Student: The target is the hydrogenase maturation factor HypA from Desulfovibrio.

Target sequence: MHELALAQGMLDIATEELSRHNCKRLTLLRVNVGAMSGVVPECLDFAFSSLVQGTVHEGARLEIVKIPLKLKCICGEEFEADNGPFDLPACPKCGEVIGHRVLAGKEMQVDWIEGE

Starting minibinder: GLPPNLDFDDAAAVEAYIERQVREAMPSAEAVSVTADGDYFHIAIIRNGRTRHYFLKNEEEGFAYRLERFLAHLREQQ

All the structures and binding effects here come from computation rather than measurement.

What does Leu56→Lys do in the binder?

Tutor: It is predicted to be neutral, so the starting design stays. Leu56, on the binder's third strand, rests against target Trp112. Lysine keeps that contact and adds a salt bridge to target Asp111, but binder Arg69 leaves Trp112, perhaps offsetting the gain.

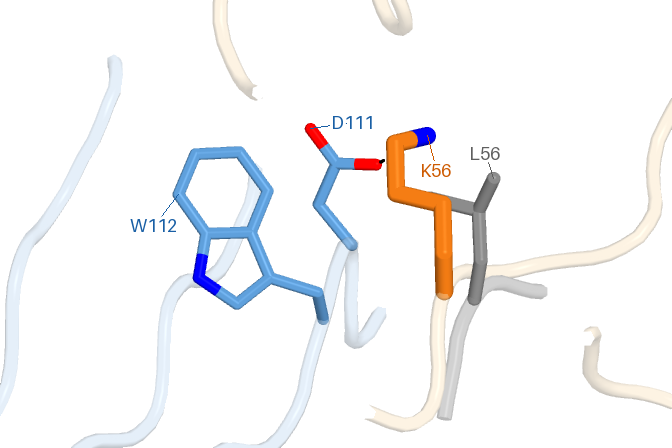
Leu56→Lys beside target Asp111 and Trp112, with the old side chain gray, the new one orange and target residues blue. Throughout, dashed lines are the polar contacts of just the one model drawn; the text follows the consensus of the predictions, so the two can differ.

Student: And Arg52→Leu/His53→Glu, on the same strand?

Tutor: The pair is predicted to be tolerated, without gain, and is not kept. Leucine gives up arginine's salt bridge to target Glu116 and finds no stable partner. Glutamate, like histidine, touches target Cys23 and makes a backbone hydrogen bond to Gly115, a bond that needs no particular side chain.

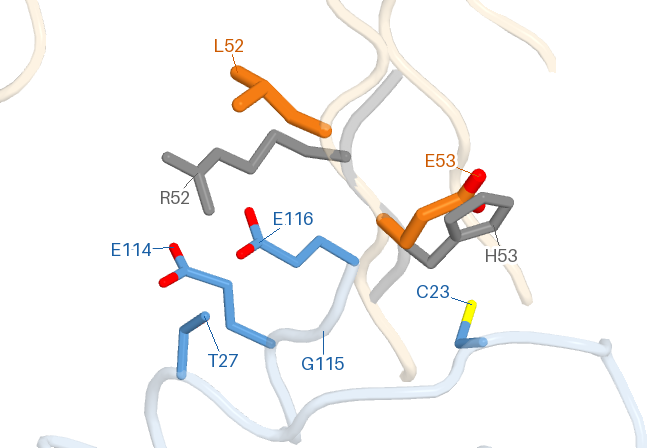
Arg52→Leu/His53→Glu near target Cys23, Gly115 and Glu116.

Student: What about Tyr40→His?

Tutor: Predicted binding is weaker. Tyr40, on the second strand, lies against target Glu17 and Ile113. Histidine hydrogen-bonds to Glu17 but loses Ile113, and binder Phe55 loses target Cys23. The smaller, more polar ring probably covers this partly hydrophobic patch less well.

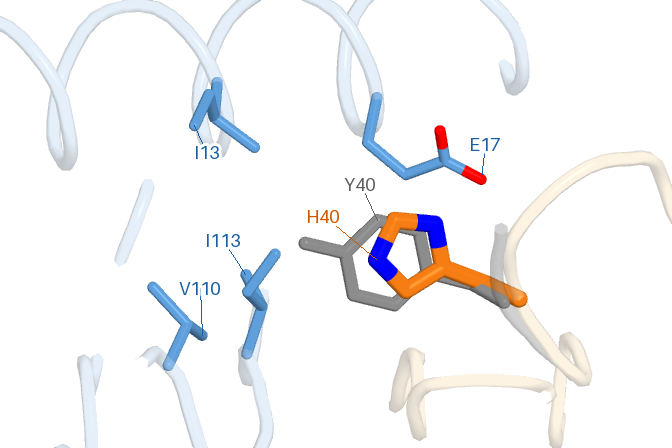
Tyr40→His near target Glu17 and Ile113.

Student: How does Phe55→Tyr/Arg66→Lys fare?

Tutor: It is predicted to bind much worse. Phe55, on the third strand, nestles among target Glu17, Leu18, His21, Cys23 and Ile113. Tyrosine adds hydrogen bonds to His21 and the Glu17 backbone but loses Cys23. On the binder's second helix, lysine still touches target Asp111 but lacks arginine's salt bridge. Either substitution could be responsible.

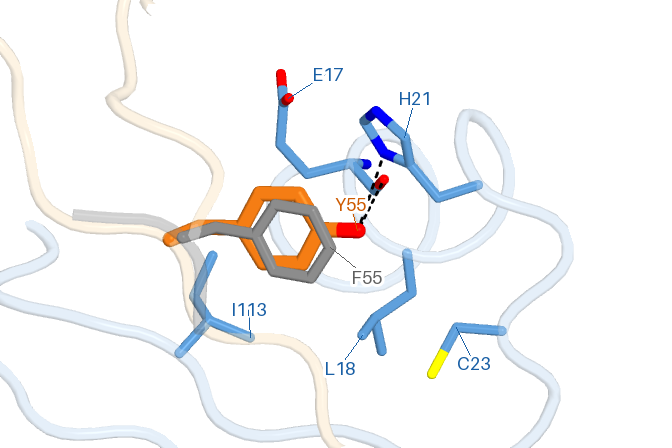
Phe55→Tyr among target Glu17, Leu18, His21, Cys23 and Ile113.

Student: What happens with Asp37→Gln/Tyr54→Arg?

Tutor: Predicted affinity is far lower. On the first strand, glutamine keeps aspartate's hydrogen bond to target His21 and removes a like charge near Glu17, but forfeits the salt bridge to Arg20. Arg54 replaces tyrosine's hydrogen bond to target Glu114 with a salt bridge, while binder Arg66 loses its bridge to Asp111. The new charge pair seems not to repay the losses.

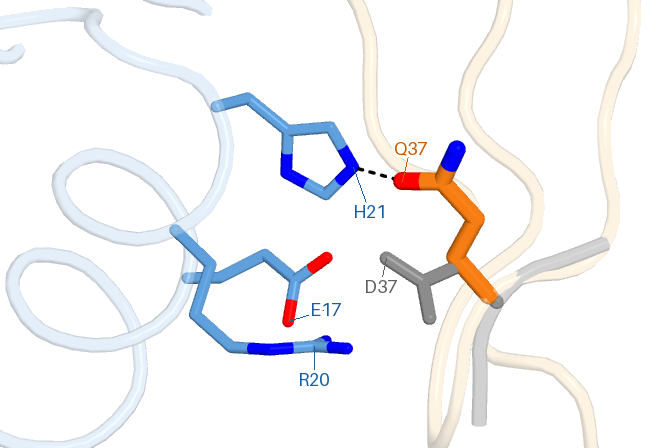
Asp37→Gln beside target Glu17, Arg20 and His21.

Student: And Arg52→Thr by itself?

Tutor: This variant is predicted to bind better and becomes the best design so far. The salt bridge to target Glu116 goes, and threonine sits against Glu114 instead. Threonine's branched side chain favors strands, which may help here. Leucine made no such contact and, alongside His53→Glu, brought no gain.

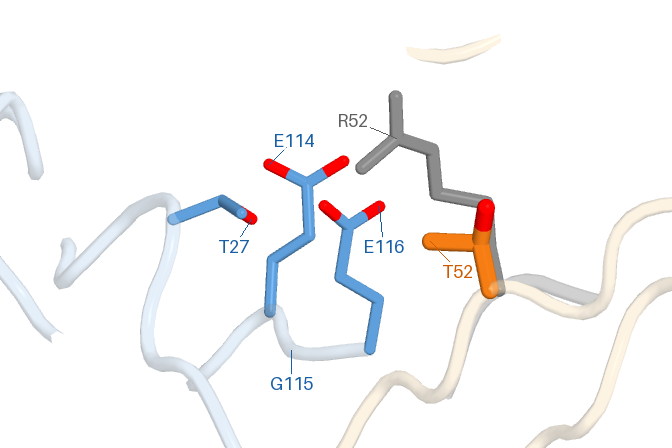
Arg52→Thr near target Glu114 and Glu116.

Student: With Thr52 in place, what does Tyr40→Ile do?

Tutor: It is predicted to be deleterious. Isoleucine keeps tyrosine's contact with target Glu17 but misses Ile113, and binder Lys57 loses its backbone hydrogen bond to Asp111. Hydrophobicity alone seems insufficient without the ring's reach.

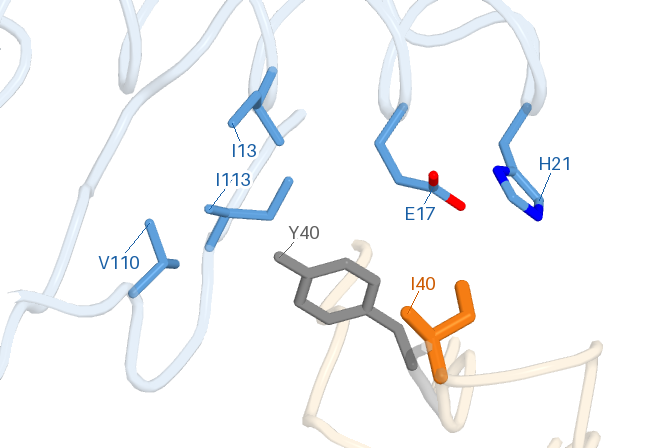
Tyr40→Ile near target Glu17 and Ile113.

Student: What about Asp37→Ser/Phe55→Thr?

Tutor: Predicted binding is far weaker, and the complex cannot be modelled reliably, so the new contacts are unknown. Serine lacks the charge that paired with target Arg20, and threonine is probably too small to fill the space between Leu18, His21 and Ile113. Their effects cannot be separated.

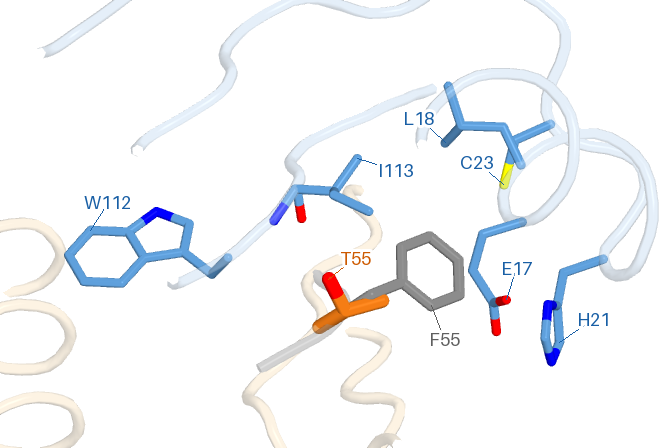
Phe55→Thr near target Leu18, His21 and Ile113, with the variant laid onto the earlier design's pose.

Student: And Tyr40→Phe?

Tutor: It is predicted to be advantageous, and joins Thr52 in the best design so far. The ring retains target Glu17 and Ile113 and now also meets Ile13 and Val110. Dropping the hydroxyl probably lets it settle among these hydrophobic side chains, which neither histidine nor isoleucine reached.

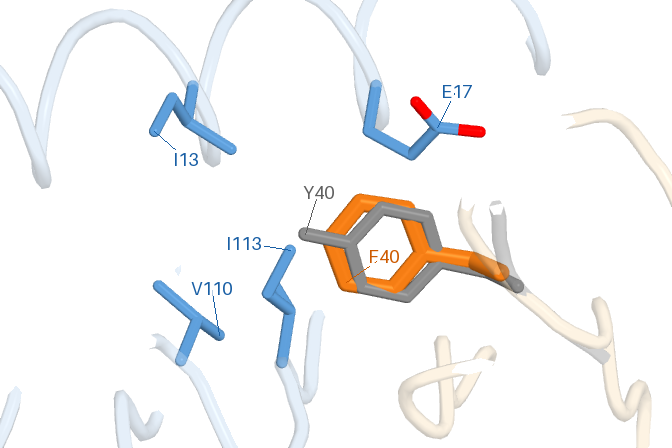
Tyr40→Phe among target Ile13, Glu17, Val110 and Ile113.

Student: What does Phe70→Lys do to that design?

Tutor: It is predicted to be highly damaging. Phe70, on the second helix, leans on target Trp112. Lysine does too, although binder Arg69 loses that contact, so the contacts hardly explain the size of the drop. A flexible, charged side chain may be a poor replacement for a ring that could also support the binder's fold.

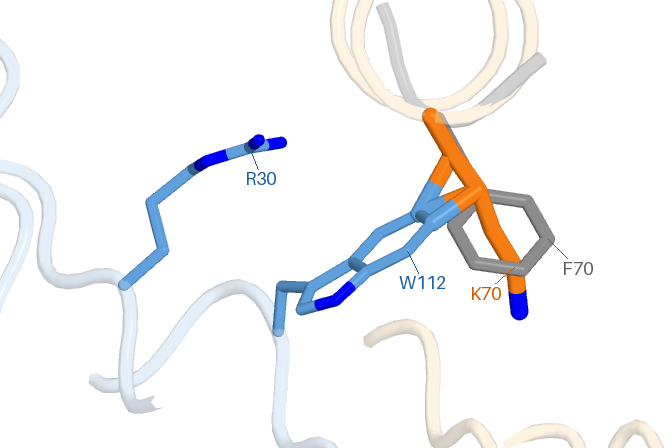
Phe70→Lys near target Arg30 and Trp112.

Student: How about Phe55→Val/His73→Ile?

Tutor: Predicted affinity falls sharply, and no trustworthy arrangement of the complex emerges. Valine is much shorter than the ring that spanned target Leu18, His21 and Ile113, while isoleucine replaces a helix residue that touched Trp112. Lost bulk at position 55 is a plausible cause, but is not isolated here.

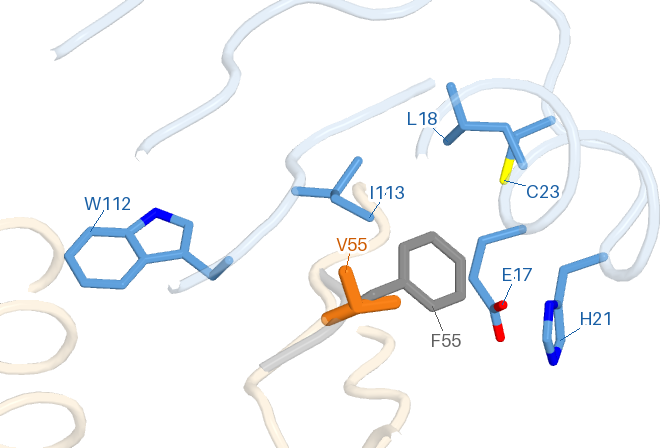
Phe55→Val near target Leu18, His21 and Ile113, with the variant laid onto the earlier design's pose.

Student: And Arg69→Asn?

Tutor: Predicted binding is essentially unchanged, so it is not carried forward. Arg69, on the second helix, touches target Trp112 but puts a positive charge near Arg30. Asparagine removes that charge and hydrogen-bonds to both residues. This looks favorable, and the contacts do not explain the lack of gain.

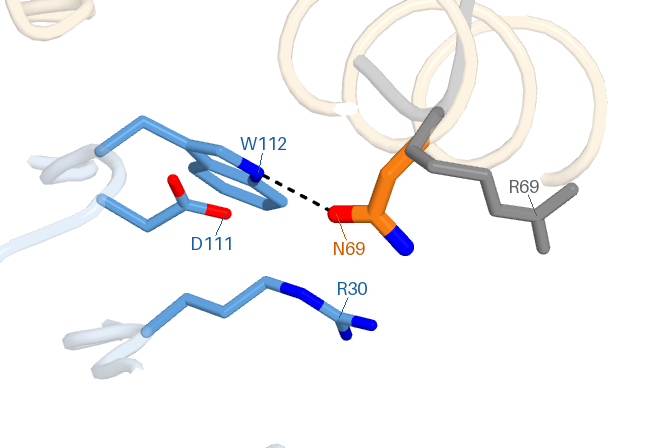
Arg69→Asn beside target Arg30 and Trp112.

Student: What happens with Phe55→Pro?

Tutor: The variant is predicted to bind far worse. Proline touches target Val110 and Ile113 but gives up Glu17, Leu18, His21 and Cys23. It has no amide hydrogen to donate, and the backbone hydrogen bond to Ile113 disappears. Binder Asp37 also loses its bond to His21. Both the ring and the strand pairing probably matter.

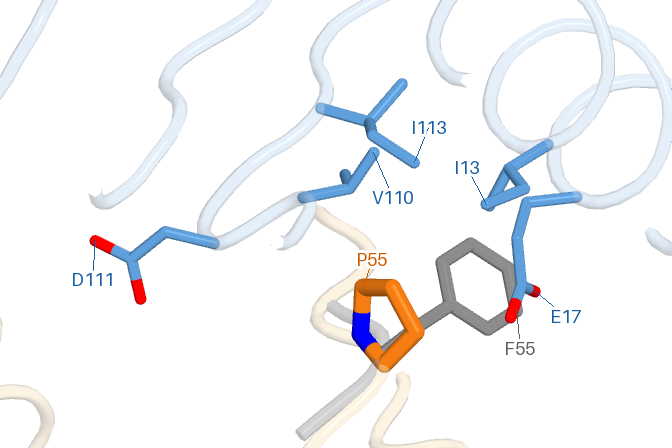
Phe55→Pro near target Val110 and Ile113, with the old binder laid onto the new pose.

Student: And Lys57→Glu/Arg69→Pro?

Tutor: Predicted affinity is lower. Lys57, on the third strand, lies against target Asp111 and bonds to its backbone. Glutamate only grazes that region, possibly repelled by the like charge, and binder Arg66 loses its salt bridge there. Proline still touches target Trp112 but may strain the helix, so either could contribute.

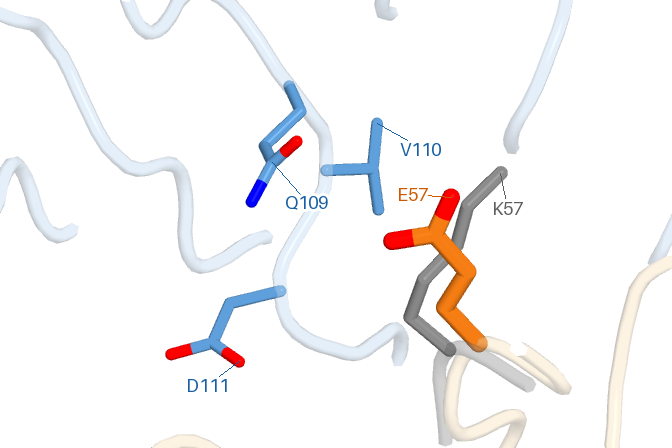
Lys57→Glu near target Gln109, Val110 and Asp111.

Student: What about Phe40→Met/Phe70→Ile?

Tutor: Together they are predicted to be strongly deleterious. Methionine just brushes target Glu17, abandoning Ile13, Val110 and Ile113. Isoleucine keeps position 70 against target Trp112, but binder Leu56 loses that residue and Lys57 loses its backbone bond to Asp111. Removing these rings seems to loosen the interface, though each one's share is unknown.

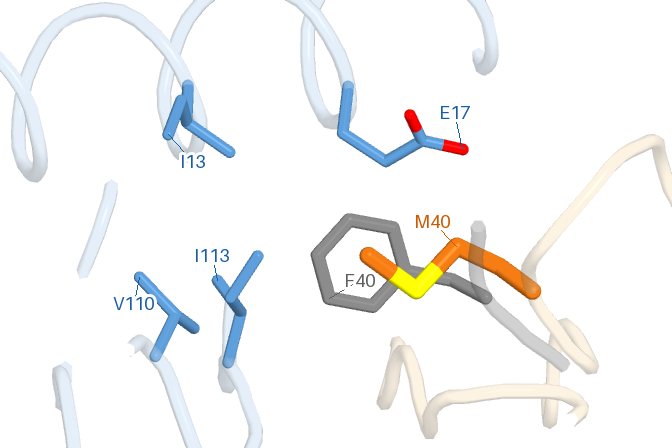
Phe40→Met near target Ile13, Glu17, Val110 and Ile113.

Student: How does Arg66→Tyr fare?

Tutor: Predicted binding is much weaker. Tyrosine trades arginine's packing and salt bridge with target Asp111 for a hydrogen bond to Gln109. The lysine variant also lacked that bridge, which suggests arginine's long reach and charged tip suit this spot.

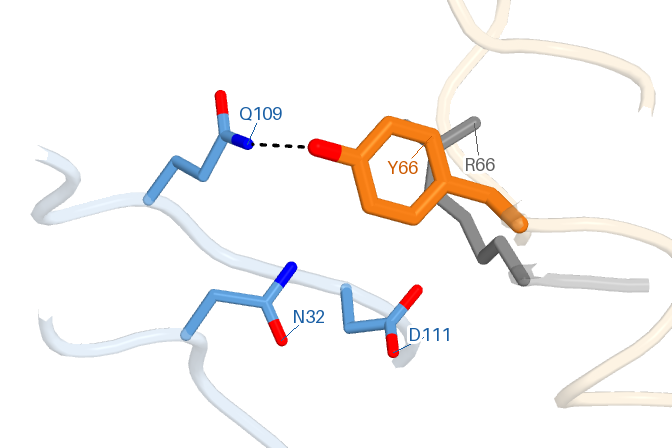
Arg66→Tyr near target Gln109 and Asp111.

Student: And Lys57→Arg/Arg69→Ala?

Tutor: The pair is predicted to be beneficial and is kept. Arg57 preserves lysine's backbone bond to target Asp111, adds a salt bridge to it, and hydrogen-bonds to Gln109 and the Val110 backbone. Ala69 still touches target Trp112, without a like charge near Arg30. Removing that charge with asparagine brought no predicted gain, which hints at Arg57, but neither substitution appears alone.

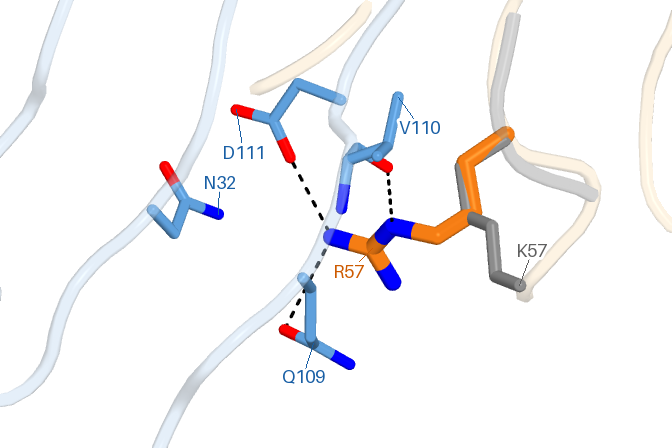
Lys57→Arg beside target Gln109, Val110 and Asp111.

Student: Which design is best overall?

Tutor: The one carrying Tyr40→Phe/Arg52→Thr/Lys57→Arg/Arg69→Ala. It is predicted to bind far better than the starting design, and its interface is modelled with confidence.

Final sequence: GLPPNLDFDDAAAVEAYIERQVREAMPSAEAVSVTADGDFFHIAIIRNGRTTHYFLRNEEEGFAYRLEAFLAHLREQQ

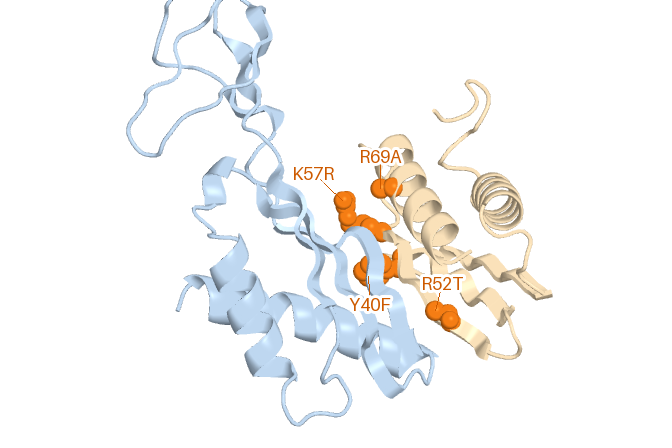
The final complex, with the target pale blue, the binder pale orange and side chains that differ from the start as orange spheres.

Student: So what does this target want from a binder?

Tutor: The predictions favor a strand that pairs with the target's, through backbone hydrogen bonds from binder positions 53, 55 and 57 to Gly115, Ile113 and Asp111. They favor phenylalanines at 40 and 55, covering the patch between the target's helix and strand around Ile13, Leu18, His21 and Ile113, and another at 70 against Trp112. Arginine at 66, and probably at 57, suits target Asp111, while threonine suits 52. Binder Asp37, facing target Arg20, appears worth keeping, although it is only ever changed alongside another residue. Positions 56 and 69 seem more forgiving.

They disfavor smaller or more polar replacements for those phenylalanines, proline within the pairing strand, and probably a negative charge beside target Asp111. An added hydrogen bond or salt bridge often brings no predicted gain, especially when existing contacts are lost with it.